# Fitting a nanobody to a leucine-rich repeat surface

How do you grip a protein surface where aromatic rings sit beside acidic side chains and exposed backbone? Covering the rings can pay, but any polar group buried along the way needs a new hydrogen-bond partner. That is the problem posed by our target, a leucine rich repeat-containing protein from Candidatus Electronema aureum. Every structure and binding effect here is predicted by computation, and none is measured.

Here is the target: MSKEEALRRIKEAAETGATELNLDFQKLTELPLELFQLTNLTCLALVHNHLTSLPPEIVQLTNLRELWLYGNPLTSPPIEIAYKGIKAIREYFAAAKEGTKE

And here is the starting nanobody: QVQLVESGGGLVQAGGSLRLSCAASGATISSFPMTWFRQAPGKEREFVAAVSASSGFTTYLPSVKGRFTISRDNAKNTVYLQMSSLKPEDTAVYYCGGLSNSDVFLDPSIDYWGQGTQVTVSS

Predicted starting complex, target first:
Amino acid sequence: MSKEEALRRIKEAAETGATELNLDFQKLTELPLELFQLTNLTCLALVHNHLTSLPPEIVQLTNLRELWLYGNPLTSPPIEIAYKGIKAIREYFAAAKEGTKE
Amino acid sequence: QVQLVESGGGLVQAGGSLRLSCAASGATISSFPMTWFRQAPGKEREFVAAVSASSGFTTYLPSVKGRFTISRDNAKNTVYLQMSSLKPEDTAVYYCGGLSNSDVFLDPSIDYWGQGTQVTVSS
Repeated sequence: MSKEEALRRIKEAAETGATELNLDFQKLTELPLELFQLTNLTCLALVHNHLTSLPPEIVQLTNLRELWLYGNPLTSPPIEIAYKGIKAIREYFAAAKEGTKE
Repeated sequence: QVQLVESGGGLVQAGGSLRLSCAASGATISSFPMTWFRQAPGKEREFVAAVSASSGFTTYLPSVKGRFTISRDNAKNTVYLQMSSLKPEDTAVYYCGGLSNSDVFLDPSIDYWGQGTQVTVSS
């Protein structure tokens, strides 16, 4: 299954301290939670998966500078928020957690 | 105004090689990811390769991995696609694309596209 391959790559990245992770073309419908332990990541590629949402845990990747989401049917965060950048995505999840934006 | 101009296409025999170039003007490409897409007649535009803004991190369409190499030369404000072991199914118009002001690469965030360069691979 594609989740098993994604977990293998995540484990390898953890063992090597990788700053870049490629999970393109893995047919993922959700991201394994182990991904969000990789706090050294600066680039995460998820091109051409089946993701409809990013989980709030994405904000745990505090060093992330590039996020590749091309080819996913993303509805959350809304696409107009997502294409504004990682900062906008983080603000979206911060606002959703508090229920209002102030 | 940002412009992307592709070049280097042409007719080549199967097994041959070509190097595509994408020269940018009106923006400095070092700040954002750059991509190559292709479109064959009667088919949808297909992702081929992308290269990160920060490092040499790259991703490839599985059918071209190991045969194509994307690279950038920030001093020349240019992105390249080195294609080798070309096959008739690689025949398409190749376009480069870039994001002007985003660290997120997704469908509507590709702001700029070139006019394309034709690659034709004969058997």

Numbering runs sequentially along each chain, without an antibody scheme. The binder's CDR2 lies across the target's strands, around E20, E66 and W68. Its CDR3 follows the target backbone from L67 to G71 and reaches helical residues from I79 to I86, while its framework covers target F25, V47 and Y70. Each variant is compared with the parent sequence, meaning the best design so far.

## CDR3 and its neighbours across the strands

We begin with P33L/D107N: probably a neutral change, by prediction. In CDR1, L33 rests against target W68, which proline only grazes. In CDR3, N107 stays against target Y70 but loses the hydrogen bond to the target's G71 backbone. These effects may both be small, or they may cancel. The parent sequence stays.

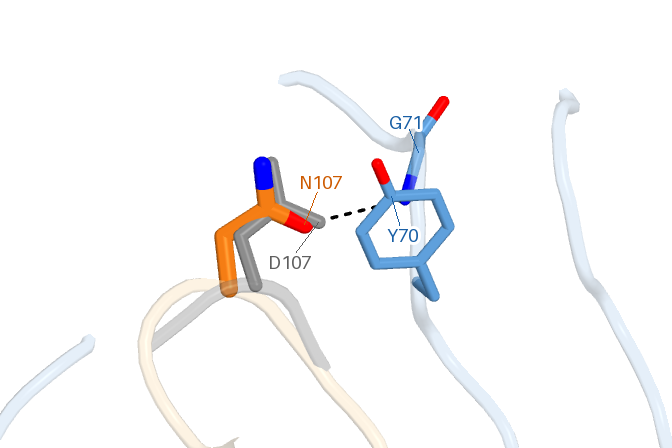
D107N beside target Y70 and G71, with the old side chain gray, the new one orange and target residues blue. Throughout, dashed lines are the polar contacts of just the one model drawn; the description keeps to bonds found in a majority of the models.

Next comes L106N/S109H, which is predicted to hurt binding. Binder L106 nestles among target L69, I79, A82 and Y83, whereas asparagine keeps only L69. H109 gains contact with target Y83, but that apparently cannot repay putting an amide in a greasy patch.

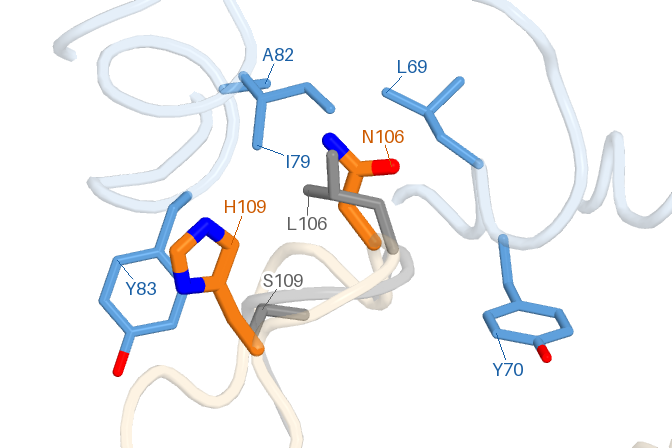
L106N/S109H with target L69, I79, A82 and Y83.

The F57Y/D107L variant shows reduced predicted binding. In CDR2, Y57 gains a hydrogen bond to target D24 but lets go of E20 and L21. L107 leaves target Y70 and G71 for I79. Either rearrangement could be the costly one.

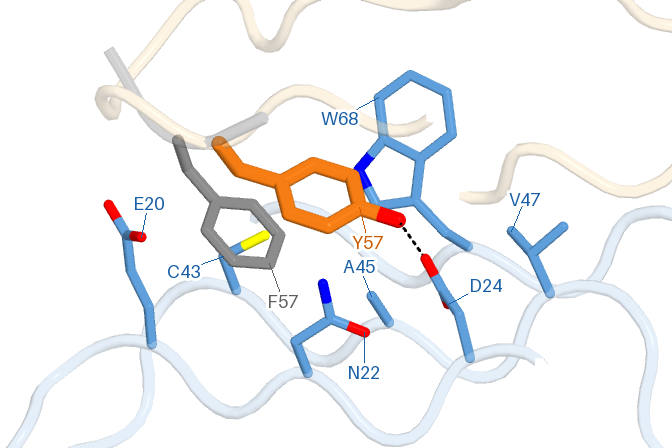
F57Y among target E20, N22, D24 and W68.

Now P33V/V104N: predicted to be a worse binder. V33, like proline, hardly reaches target W68. N104 trades packing against target G85 and I86 for hydrogen bonds to the backbone of A82 and Y83, and some CDR2 contacts slip. Bonds that compete with water may be poor payment for nonpolar contact.

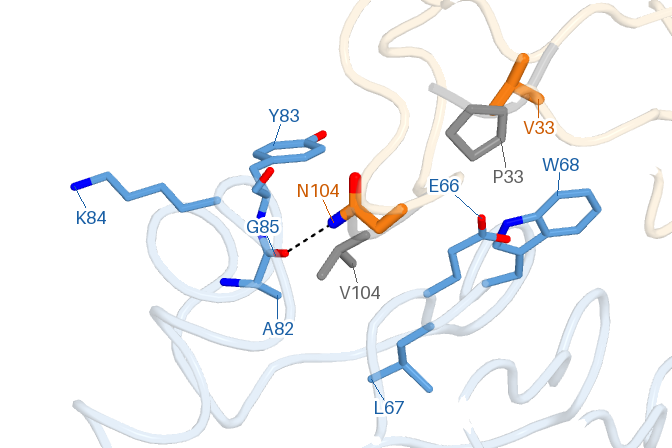
P33V/V104N with target W68, A82, Y83 and G85.

We evaluate T59L/L106W, which hurts modelled binding. In CDR2, L59 cannot make threonine's hydrogen bond to target D24. The larger W106 reaches target L74 but loses Y83, and binder F57 comes off target W68. Extra hydrophobic bulk seems no substitute for fit.

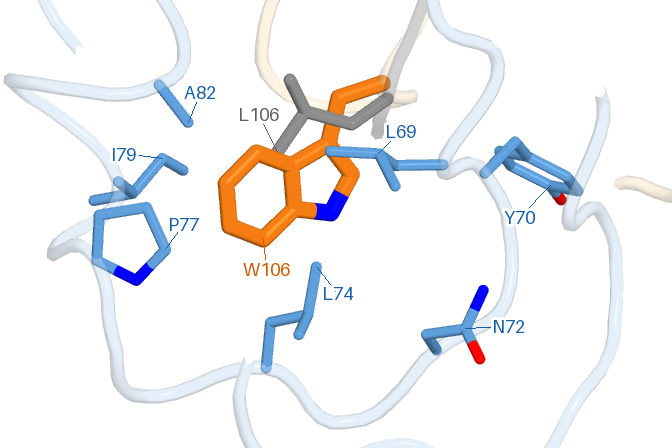
L106W among target L69, L74, I79 and A82.

The F105I/D107S variant shows weaker computed binding. Binder F105 lies against target V47, W68 and Y70, while its backbone pairs with that of L67, L69 and Y70. Isoleucine retains only the W68 contact, and S107 loses its hold on target Y70 and G71. Together, the mutations appear to loosen this stretch of CDR3.

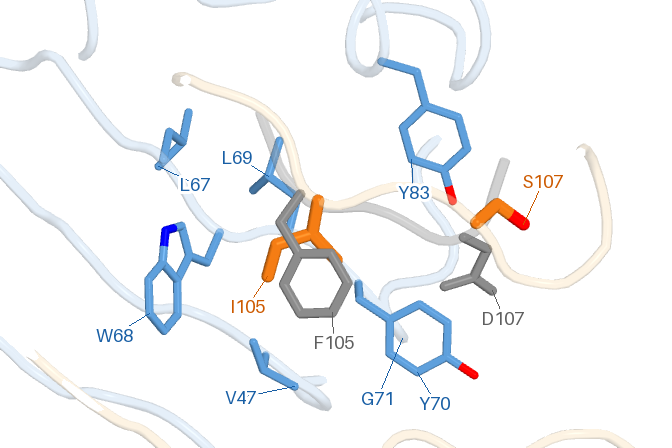
F105I/D107S with target V47, W68, Y70 and G71.

For S52V/S102N/D103F, the prediction is a far worse binder. V52 adds packing on the target's strands, but N102 loses the hydrogen bond to the backbone of target Y83, and F103 loses those to target L67 and I86. The broken polar network in CDR3 is a plausible cause, though we cannot separate the three mutations.

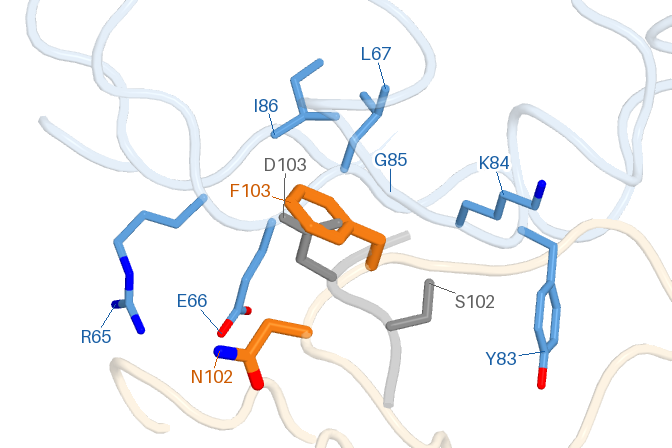
S102N/D103F near target E66, L67, Y83 and I86.

We turn to F57I/F105T/L106D, which is predicted to hurt binding severely. The complex cannot be placed reliably, so we have no new contacts to read. In the parent sequence, all three positions make broad hydrophobic contacts, and removing two rings while introducing a charge presumably sacrifices too much.

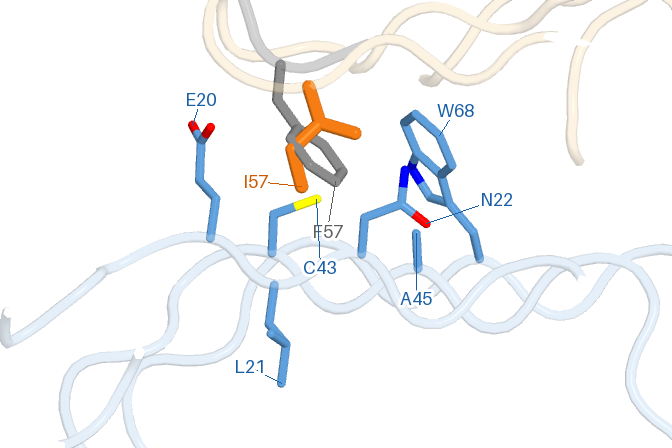
F57I with target E20, N22, C43 and W68.

## CDR2 and the acidic side of the site

The V51F/T58V variant shows essentially unchanged predicted binding. Both CDR2 positions only brush the target before and after, which may explain the indifference. Elsewhere, binder N101 takes over from S102 in bonding to the backbone of target Y83. The starting design remains the parent sequence.

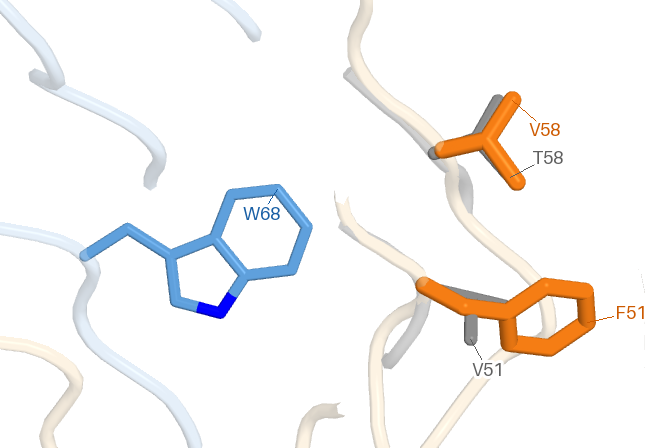
V51F/T58V near target W68.

Then A53I/S55E/D107Y: probably a worse binder, according to the calculation. I53 adds packing against target E66, but E55 loses serine's hydrogen bond to target E20, perhaps because the two acids repel. Y107 keeps target Y70 without the bond to G71, and binder P108 loses contact with target I79 and Y83.

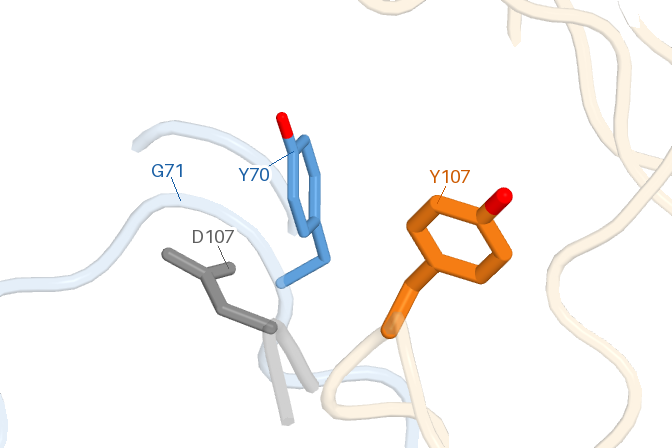
D107Y beside target Y70 and G71.

We evaluate S54Y/P108G, which is predicted to help binding. Binder S54 offers a backbone hydrogen bond to target E66, whereas tyrosine lies against both R65 and E66 and hydrogen-bonds to R65. Charged side chains have carbon stems that a ring can cover. Binder S52 also gains a bond to target E66. G108 gives up proline's packing against target I79 and Y83, but may let CDR3 relax. We cannot divide the credit, and both mutations enter the parent sequence.

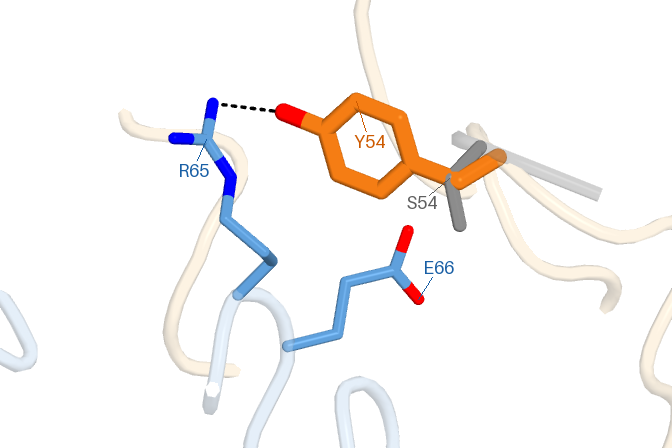
S54Y beside target R65 and E66.

The V51F/D107L variant shows reduced predicted binding against this new parent sequence. F51 still only skims target W68. L107 keeps target Y70 but loses the bond to G71, along with a backbone bond that D107 now makes to target Y83. Since V51F also appears in a neutral variant, D107L is the likelier cause.

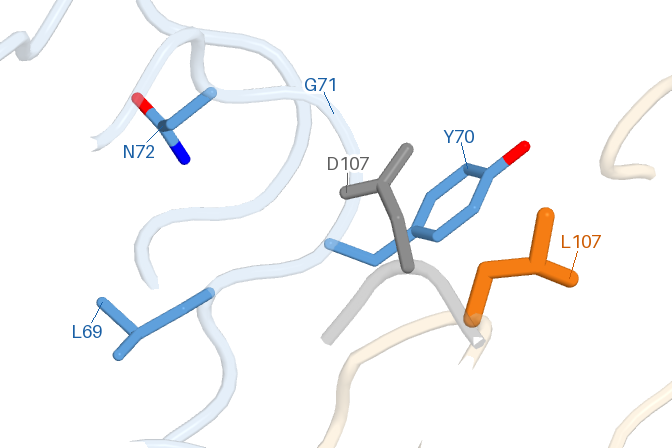
D107L with target L69, Y70, G71 and N72.

Now P33L/S52N: predicted to be a better binder. L33 again closes onto target W68. N52 keeps serine's hydrogen bond to target E66 and adds packing there, although binder A53 loses its own bond to that glutamate. Fuller coverage of these neighbouring target residues may explain the gain. Both mutations are carried forward.

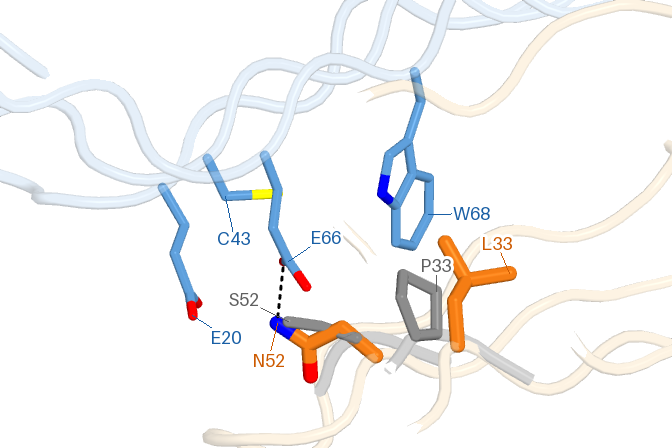
P33L/S52N with target E20, C43, E66 and W68.

## The aromatic centre and its flanks

Next is T59K/F105L/D107I, which is expected to hurt binding badly. No trustworthy arrangement of the complex emerges. In the parent sequence, T59 hydrogen-bonds to target N22 and D24, while binder F105 and D107 both hold target Y70. Two separate parts of the interface change at once, and the contacts cannot tell us which matters more.

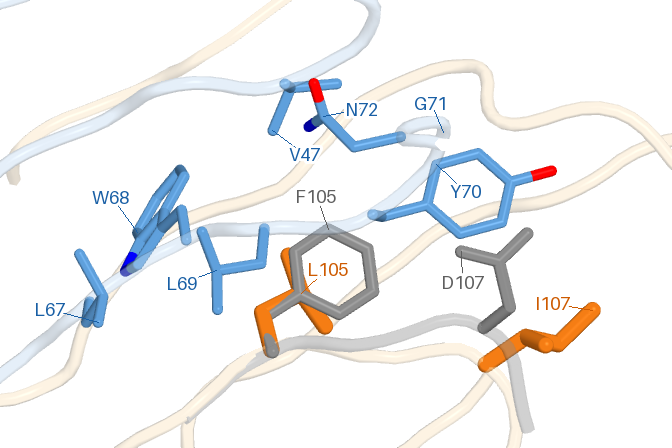
F105L/D107I with target V47, W68, Y70 and G71.

The N52S/G56S/F105L variant shows improved predicted binding. L105 loses target V47 but keeps W68, Y70 and the backbone pairing, so a ring is not required here. Binder position 52 returns to serine, still bonded to target E66, and binder A53 regains its bond there. S56 makes no lasting contact with the target. These contacts do not clearly explain the gain, but all three mutations pass into the parent sequence.

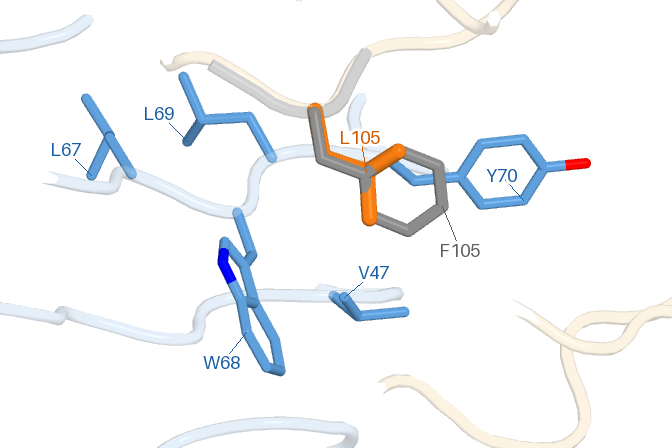
F105L among target V47, L67, W68, L69 and Y70.

For S55I/F57A, the prediction is a much worse binder. Binder F57 spans target E20, L21, N22, C43, A45 and W68, while alanine reaches only E20. I55 replaces a hydrogen bond to that same glutamate with simple packing. Uncovering so much of the strands probably costs heavily, and the lost hydroxyl may add to it.

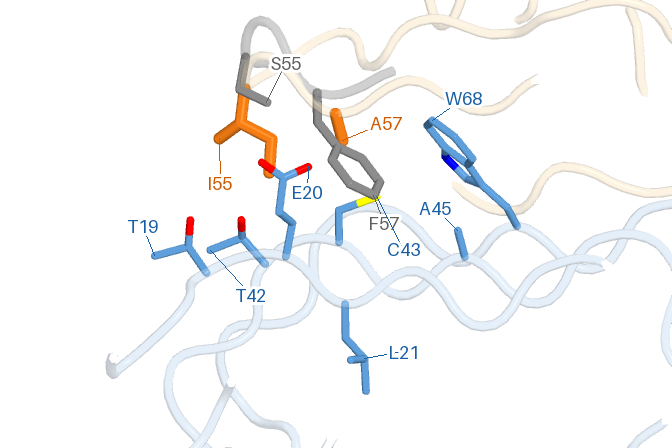
S55I/F57A with target E20, L21, C43, A45 and W68.

We evaluate L33F/V104F, which sharply lowers computed binding. F33 stays against target W68, and F104 extends beyond target G85 and I86 to L67, L69 and I89. Yet binder S102 and D103 lose their hydrogen bonds to the backbone of target Y83 and I86. The ring at 104 may win its contacts by displacing its neighbours.

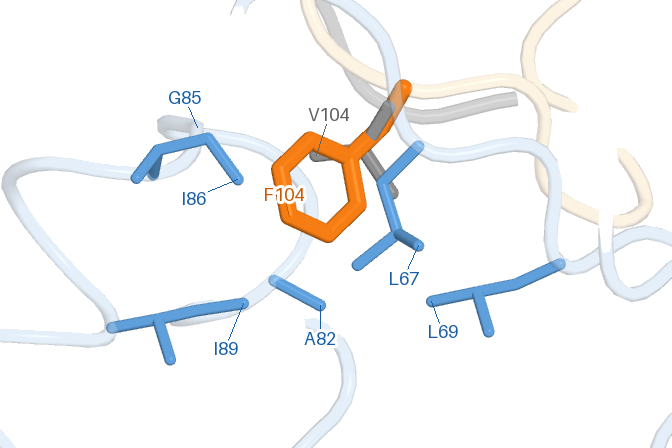
V104F among target L67, L69, G85, I86 and I89.

The Y54K/D107I variant shows greatly reduced predicted binding. K54 scarcely meets target R65 and E66, where tyrosine packs, and the arginine may repel it. I107 keeps target Y70 but loses the bonds to G71 and Y83. Both loops thus give up contacts together.

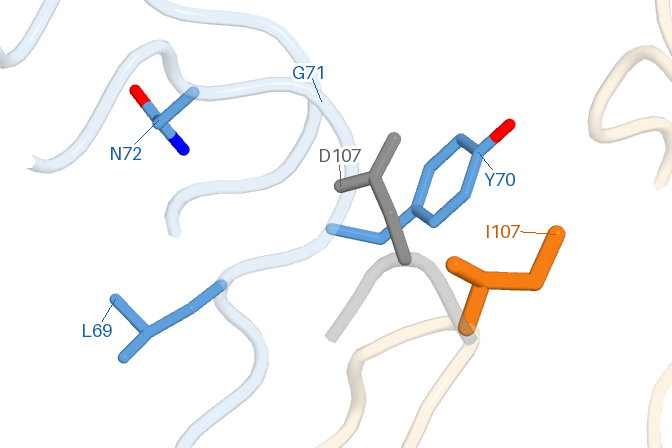
D107I beside target L69, Y70, G71 and N72.

Then L33F/L105I: probably a worse binder, by prediction. F33 contacts target W68 as leucine does. I105 preserves the backbone pairing but stops packing against target Y70, and binder S102 loses its bond to target Y83. Both variants with isoleucine at 105 lose that Y70 packing, suggesting that branching next to the backbone fits poorly, though neither isolates the mutation.

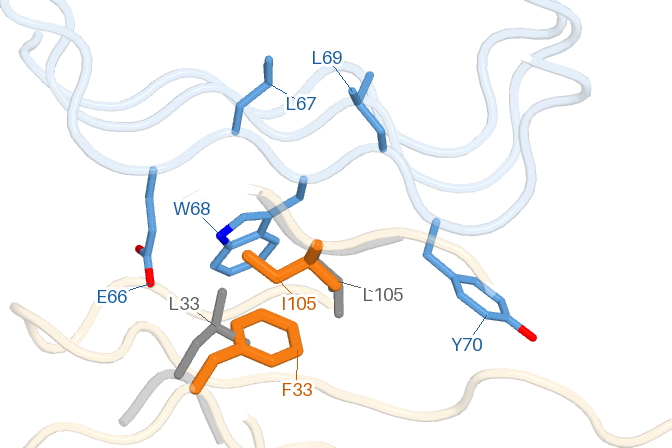
L33F/L105I with target E66, W68 and Y70.

## The interface as a whole

The best design comes from the N52S/G56S/F105L variant and differs from the start by P33L/S54Y/G56S/F105L/P108G. It is predicted to bind far better than the starting nanobody, with a confidently modelled interface.

Its sequence is: QVQLVESGGGLVQAGGSLRLSCAASGATISSFLMTWFRQAPGKEREFVAAVSAYSSFTTYLPSVKGRFTISRDNAKNTVYLQMSSLKPEDTAVYYCGGLSNSDVLLDGSIDYWGQGTQVTVSS

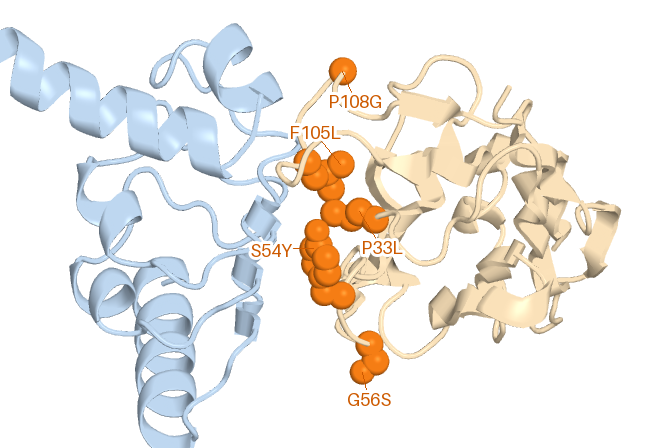
The final complex, with the target pale blue, the binder pale orange and side chains that differ from the start as orange spheres.

So what does this target want? Across its strands, the predictions favor a broad phenylalanine at binder position 57 and leucine at 33, both against target W68. Around them, they favor the binder's small hydroxyl residues S52, S55 and T59 as partners for target E66, E20 and D24, with tyrosine at 54 covering target R65 and E66.

In CDR3, they favor hydrophobic side chains of moderate size: valine at 104, leucine at 106, and leucine or phenylalanine at 105, where the backbone pairs with the target's. Binder S102, D103 and D107 supply hydrogen bonds to the target backbone. Of the replacements at 107, only the similarly shaped asparagine appears in a variant without a predicted loss.

Because the mutations come in groups, the warnings are inferences. The predictions argue against shrinking binder F57, putting polar groups or large rings at 104 or 106, placing a beta-branched residue at 105, or making 107 hydrophobic. They favor added packing where the surrounding hydrogen bonds largely survive.